# Tuning a minibinder against a DUF6036 domain-containing protein

A tyrosine in a loop just beyond a β-strand was the landmark of this site on the target, a DUF6036 domain-containing protein from the Bacteroidota/Chlorobiota group. Every structure and every effect on binding described here was predicted by computation, not measured.

Target sequence: MLSNEFKEFARLLNDQKVEYLLVGGYAVVLYGYVRYTGDIDFWINPTKKNAAKVVEVLNDFGFGSLDLGVEDFTKEDQIIQLGYPPNRIDIITSVTGLTFSDSYSNRNSFTIEGVAIQTISLEDLKKNKKASGRYKDLDDLENL

Starting 69-residue minibinder: NNYKIKFIIATRYSKGKLSVYLMEARAKLAGDDNEDGYVPILSAEIEAEPSEVDAVQEEFMQAAEALLQ

Folding the sequences together gives this model.
């Protein structure tokens, strides 16, 4: 079940044709391991074209006053967080152990409450959890 | 109902620097497409590792809530 804010953000990503992948805890839940997750994680393609679309999404979502630009979304290891748990939206440019182009080619689309959500494959989700290696990540891996 | 006017946290992490913002919701105005959404009213910049980002956000949120009381 997605919050109204999560659904609105995902609709904006889709409307602007942003290349993104749902990763992290919500992806774990979608693949059948139901557990608490305090945020929703969107991994975006860090190209100039895609970054410009992400900037437009942020403006449309009400965060234009942060003056985020294309350069904030074309560098590796960028993290933008909107809100705080349990309703935080995370936008990231890197996922440990993966490259965006490979993972995007293997993506799965889920439709949740009328919203299409582009999601990391189960195989790549497991690869990320193994590479990250924190206790919660290894717990997720055992239950996927 | 005042439930639609709220504060929210935004953070931006890049290259060891974490910027944290307390944002105030503004009502959308008809015909003014530049002034809707959230506006920062308090911010801080902190040197942090990626693993520290969530903890720093929580500390900033707690401090901001104390100031707004």
């Amino acid at each position: 079940m997605l919050s109204n804010e999560f659904k609105e953000f995902a609709r904006l990503l889709n409307d602007q044709k942003v290349e993104y992948l749902l990763v992290g805890g919500y992806a774990v839940v979608l693949y059948g391991y139901v557990r608490y997750t305090g945020d929703i994680d969107f991994w975006i393609n860090p190209t100039k074209k895609n970054a410009a679309k992400v900037v437009e999404v942020l403006n449309d979502f009400g965060f234009g006053s942060l003056d985020l630009g294309v350069e904030d979304f074309t560098k590796e290891d960028q993290i933008i967080q909107l809100g705080y748990p349990p309703n935080r939206i995370d936008i990231i440019t890197s996922v440990t152990g993966l490259t965006f182009s490979d993972s995007y080619s293997n993506r799965n689309s889920f439709t949740i409450e009328g919203v299409a959500i582009q999601t990391i494959s189960l195989e790549d989700l497991k690869k990320n959890k193994k590479a990250s290696g924190r206790y919660k990540d290894l717990d997720d891996l055992e239950n996927l | 109902n005042n439930y639609k006017i709220k504060f929210i946290i935004a953070t931006r992490y890049s290259k060891g620097k974490l910027s944290v913002y307390l944002m105030e919701a503004r009502a959308k105005l008809a015909g003014d497409d530049n002034e809707d959404g959230y506006v920062p009213i308090l911010s801080a910049e902190i040197e942090a590792e990626p693993s520290e980002v969530d903890a720093v956000q929580e500390e900033f949120m707690q401090a901001a809530e104390a100031l707004l009381q």

The binder's second strand paired with the target, its Ile9, Thr11 and Tyr13 making backbone hydrogen bonds to target Gly83, Gln81 and Ile79, respectively. Its helix reached the landmark, Tyr84, and target Arg88, while its third strand lay against target Leu66.

## Ile8→Pro

The Ile8→Pro mutant scored above the starting design and became the template, the design on which further changes were made. In the binder loop before the second strand, isoleucine had rested against target Phe63 and Gly83, whereas proline only grazed Gly83 and Tyr84. Since contact decreased, the benefit may have come from proline restricting the backbone.

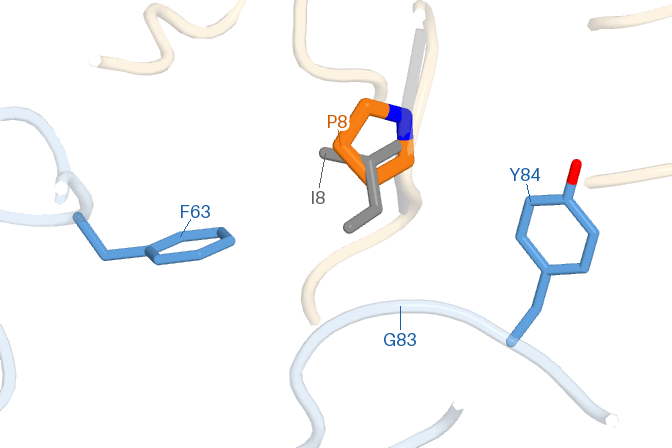
Binder Ile8→Pro, with the old side chain in gray, the new one in orange, and target Phe63, Gly83 and Tyr84 in blue. These views use one predicted model apiece and draw its polar contacts as dashes; the text follows the consensus of the predictions, so the two can differ.

## Asn1→Gln

Asn1→Gln scored about level with the template and was not kept. Neither amide made lasting contact with the target from the binder's N-terminus. Elsewhere, binder Lys6 settled against target Glu5, to no evident advantage.

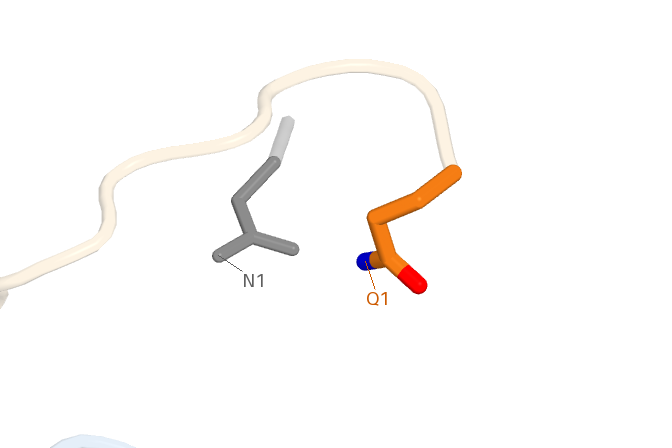
Asn1→Gln, with the old binder laid onto the new pose and no target residue close enough to draw.

## Tyr21→Leu

With Tyr21→Leu, the design scored below the template. The tyrosine, on the binder's third strand, had leaned on target Leu66. The mutant could not be placed reliably on the target, so its contacts were unknown, but hydrophobicity alone apparently did not replace the ring.

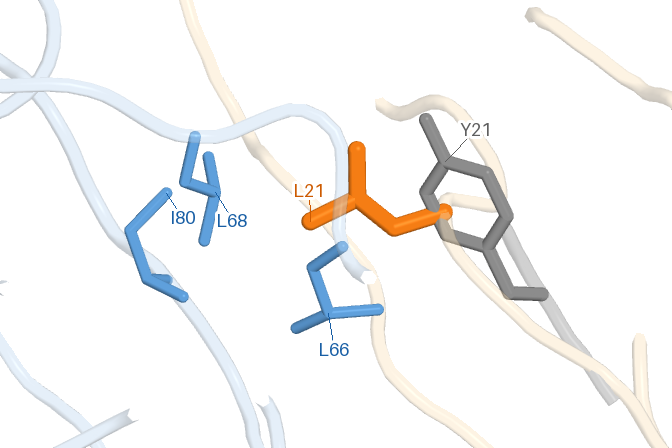
Tyr21→Leu with target Leu66, Leu68 and Ile80.

## Tyr13→Asn

Tyr13→Asn scored far below the template. This second-strand tyrosine had both paired with the backbone of target Ile79 and packed against that residue. No dependable pose emerged with asparagine, which offers little nonpolar surface and is a poor strand former; either shortcoming could have mattered.

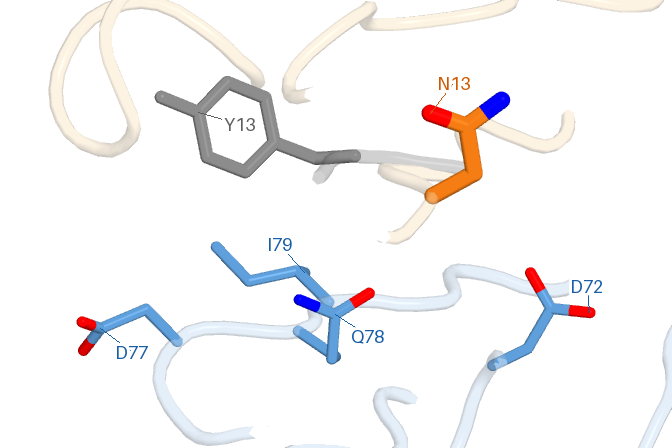
The Tyr13→Asn mutant laid onto the earlier pose, with target Asp72, Asp77, Gln78 and Ile79.

## Glu58→Arg

Glu58→Arg, in the binder's helix, scored above the template and was carried forward. Glutamate had no steady partner on the target, and arginine merely brushed Tyr84. Binder Lys6 gained packing against target Glu5, while binder Ile9 lost its packing against Tyr84. These small rearrangements did not clearly explain the gain.

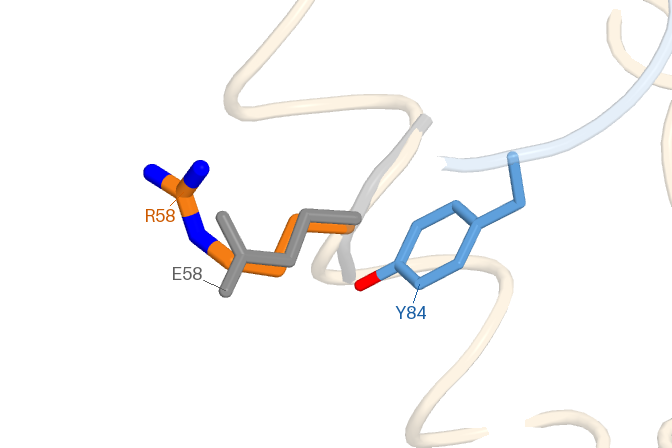
Glu58→Arg beside target Tyr84.

## Tyr13→Gln

The Tyr13→Gln mutant came in far below the new template. Glutamine preserved the backbone bond and packing with target Ile79, and binder Ile9 regained target Tyr84. However, target Gln81 lost its packing with binder Thr11 and its hydrogen bond to binder Asp54. Together with the asparagine result, this suggested that position 13 needed a broad aromatic surface.

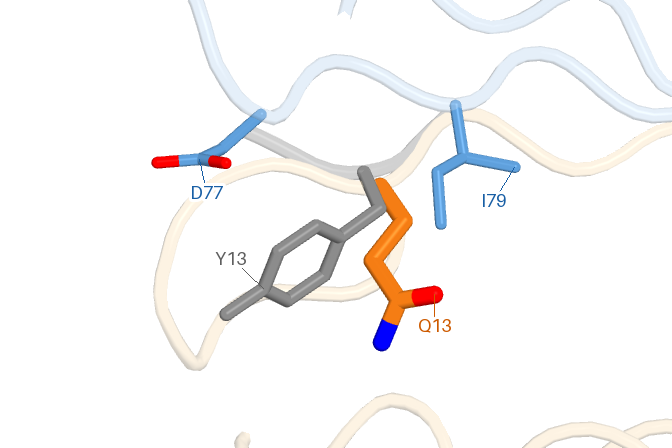
Tyr13→Gln with target Asp77 and Ile79.

## Thr11→Val

Thr11→Val put the score far below the template's. Within the paired strand, threonine had made a side-chain hydrogen bond and packing contact with target Gln81; valine kept only the backbone bond. The pose shifted, taking binder Lys6 and Phe7 off target Glu5 and bringing Phe7 onto target Tyr84. Valine has a methyl in place of threonine's hydroxyl, so polarity seemed to matter here.

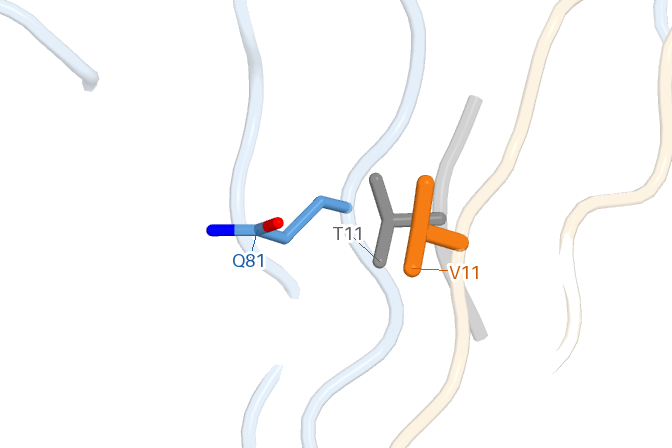
Thr11→Val beside target Gln81.

## Phe7→Trp

Enlarging a binder loop residue with Phe7→Trp gave a score below the template's. Both rings nestled among target Glu5, Phe61, Phe63, Leu82, Gly83 and Ile89, and binder Tyr38 and Arg58 even gained packing on target Gly62 and Tyr84, respectively. The indole may have fitted this largely hydrophobic pocket less comfortably, but the contacts showed no cause.

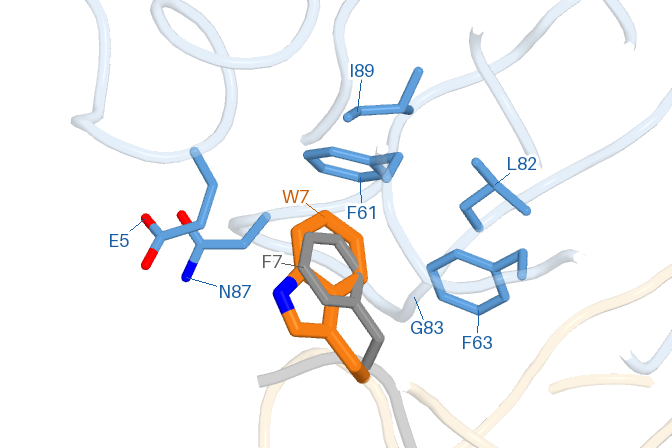
Phe7→Trp among target Glu5, Phe61, Phe63, Leu82, Gly83, Asn87 and Ile89.

## Tyr21→Ala

Tyr21→Ala scored far below the template. Alanine gave up the tyrosine's contact with target Leu66, and binder Asp54 lost its hydrogen bond to target Gln81. Leucine had cost less, consistent with a need for bulk at this point on the third strand.

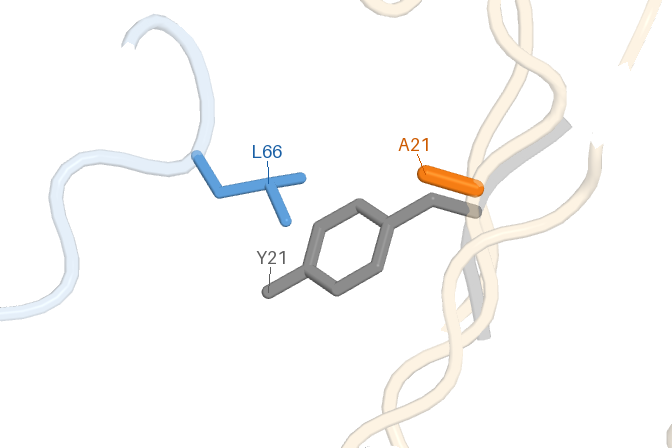
Tyr21→Ala beside target Leu66.

## Met23→Leu

The Met23→Leu mutant scored above the template and replaced it. From the binder's third strand, methionine had reached target Phe63 and Leu66, while the shorter leucine only skimmed Leu66. The pose shifted: binder Lys6 and Phe7 left target Glu5, Phe7 met target Tyr84, and binder Tyr13 gained packing and a hydrogen bond with target Gln81. That new bond may have helped, though a partly similar shift had accompanied the loss with Thr11→Val.

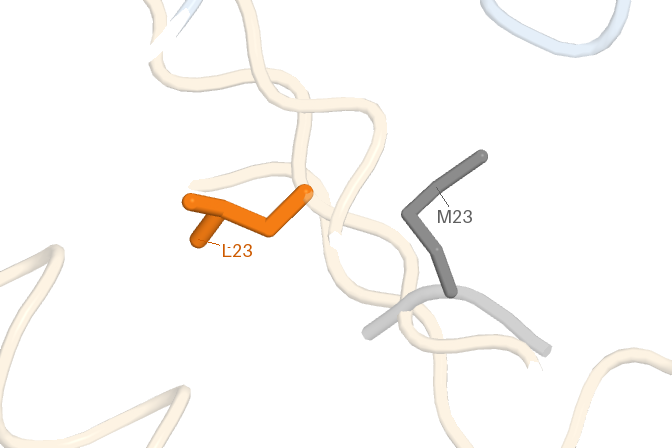
Met23→Leu, with the old binder laid onto the new pose and no target residue near enough to show.

## Thr11→Val on the Leu23 template

Repeated in this background, Thr11→Val again scored far below the template. This time both residues made only the backbone bond to target Gln81, so a lost side-chain bond to it could not be the general explanation. Binder Pro8 gained contact with target Phe63, and binder Gln57 lost its hydrogen bond to target Gly83. The hydroxyl may have supported the surrounding polar network indirectly.

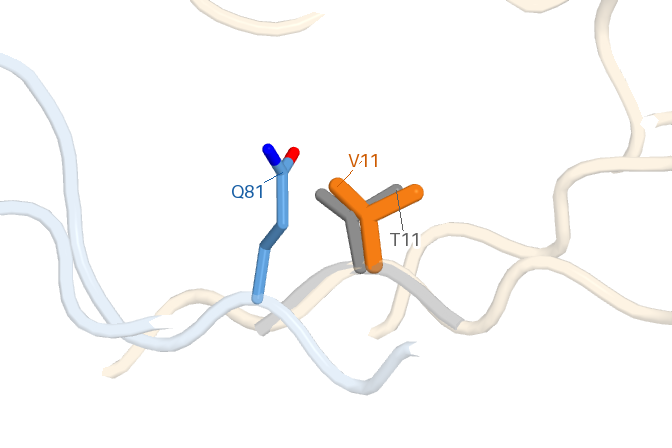
Thr11→Val with target Gln81.

## Leu22→Lys

Leu22→Lys dropped the score far below the template's. Like the third-strand leucine, lysine lay against target Leu66 and Leu68, and it added hydrogen bonds to the backbone of target Leu66 and Asp67. Meanwhile, binder Asp54 lost its salt bridge to target Arg88, and binder Gln57 its bond to target Gly83. Placing a charge beside two leucines probably cost more than the new bonds returned.

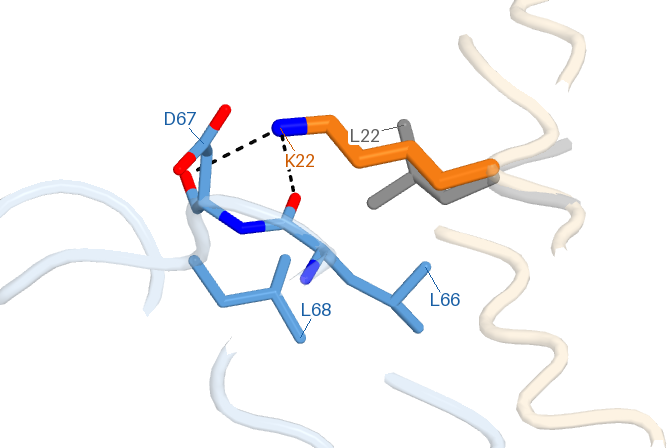
Leu22→Lys with target Leu66, Asp67 and Leu68.

## Glu45→Lys

The charge reversal Glu45→Lys scored far below the template. On the binder's fourth strand, glutamate had sat near the similarly charged target Asp67, and lysine turned that encounter into a salt bridge. But binder Tyr13 lost its packing on target Ile79 and its bond to target Gln81, and the bridge from binder Asp54 to target Arg88 broke. Those losses plausibly outweighed the local gain.

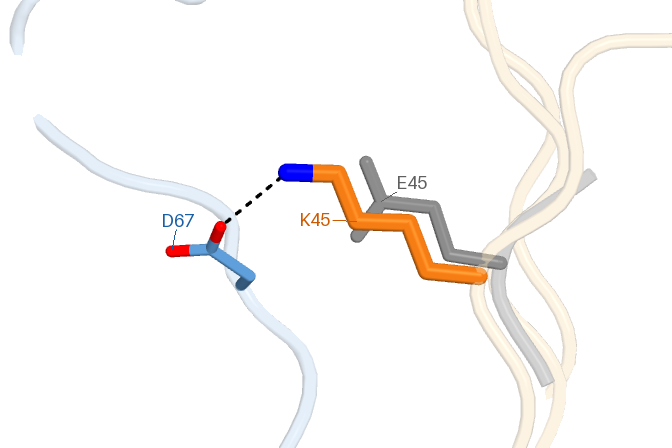
Glu45→Lys beside target Asp67.

## Gln57→Ile

Gln57→Ile scored below the template. From the binder's helix, glutamine had hydrogen-bonded to target Arg88 and the backbone of target Gly83. Isoleucine, whose side chain can make neither bond, packed against target Tyr84 instead, apparently a poor exchange.

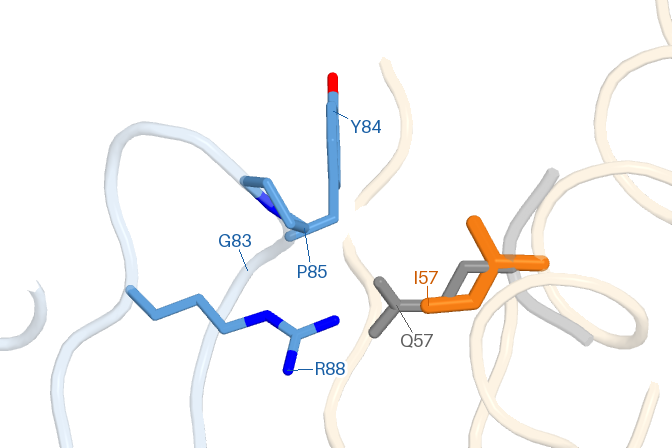
Gln57→Ile with target Gly83, Tyr84, Pro85 and Arg88.

## Gly31→Asp

With Gly31→Asp, the design scored above the template, and the change was kept. Neither residue engaged the target steadily from this binder loop, although binder Ile9 recovered its packing against target Tyr84. Any effect was presumably indirect, perhaps through loop flexibility or charge.

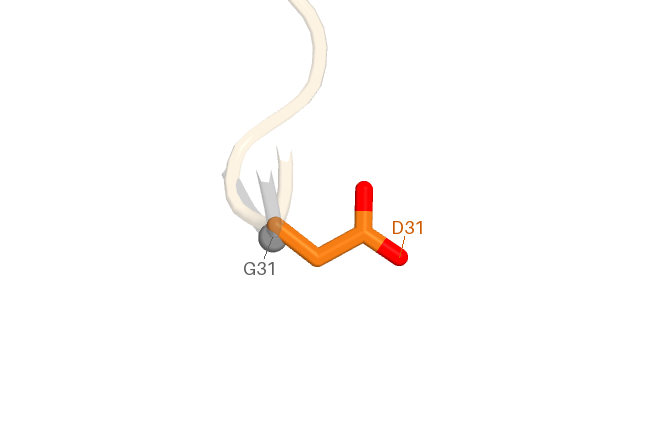
Gly31→Asp, with no target residue close enough to draw.

## Glu49→Ser

Glu49→Ser, in another binder loop, scored far below the template. Neither side chain held a contact with the target, yet the pose moved. Binder Lys6 and Phe7 returned to target Glu5, Phe7 left target Tyr84, and binder Tyr13 let go of target Gln81. This reversed the rearrangement seen with Met23→Leu, though the contacts did not reveal why.

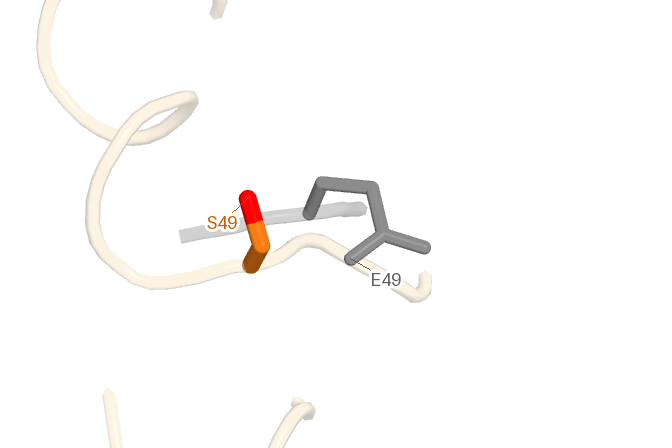
Glu49→Ser, with the old binder laid onto the new pose and no target residue within drawing range.

## The final design and what the target favored

The best design carried Ile8→Pro + Met23→Leu + Gly31→Asp + Glu58→Arg. It scored far above the start, with a confidently predicted interface.

Final sequence: NNYKIKFPIATRYSKGKLSVYLLEARAKLADDDNEDGYVPILSAEIEAEPSEVDAVQREFMQAAEALLQ

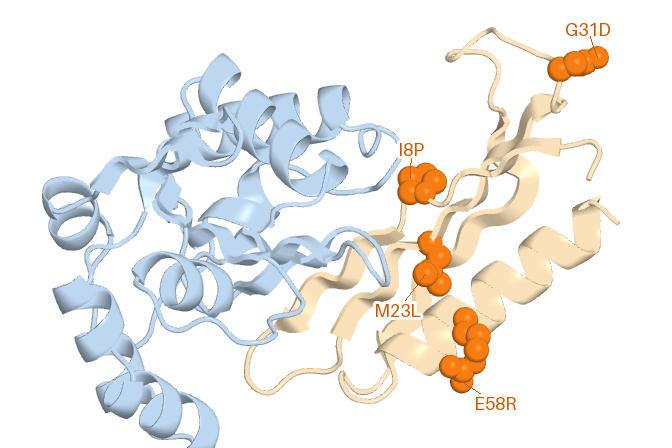
The final complex, with the target in pale blue, the binder in pale orange and the changed side chains as orange spheres.

The predictions favored a binder strand paired through positions 9, 11 and 13 with target Gly83, Gln81 and Ile79, with threonine at 11 and an aromatic tyrosine at 13. Alongside, binder Arg12 formed a salt bridge with target Asp72. The target's leucine-bearing loop was best met by a bulky ring at binder position 21 and leucines at 22 and 23. Binder Phe7, Ile9 and Met61 gave target Tyr84 nonpolar company, while Asp54 and Gln57 supplied an acid and an amide for target Arg88.

The predictions disfavored amides at binder position 13, valine at 11, smaller residues at 21, tryptophan at 7, isoleucine at 57 and serine at 49. They also disfavored lysine at 22 or 45, where attractive local bonds came with losses elsewhere. The retained changes all made little or no direct contact and left the strand pairing intact.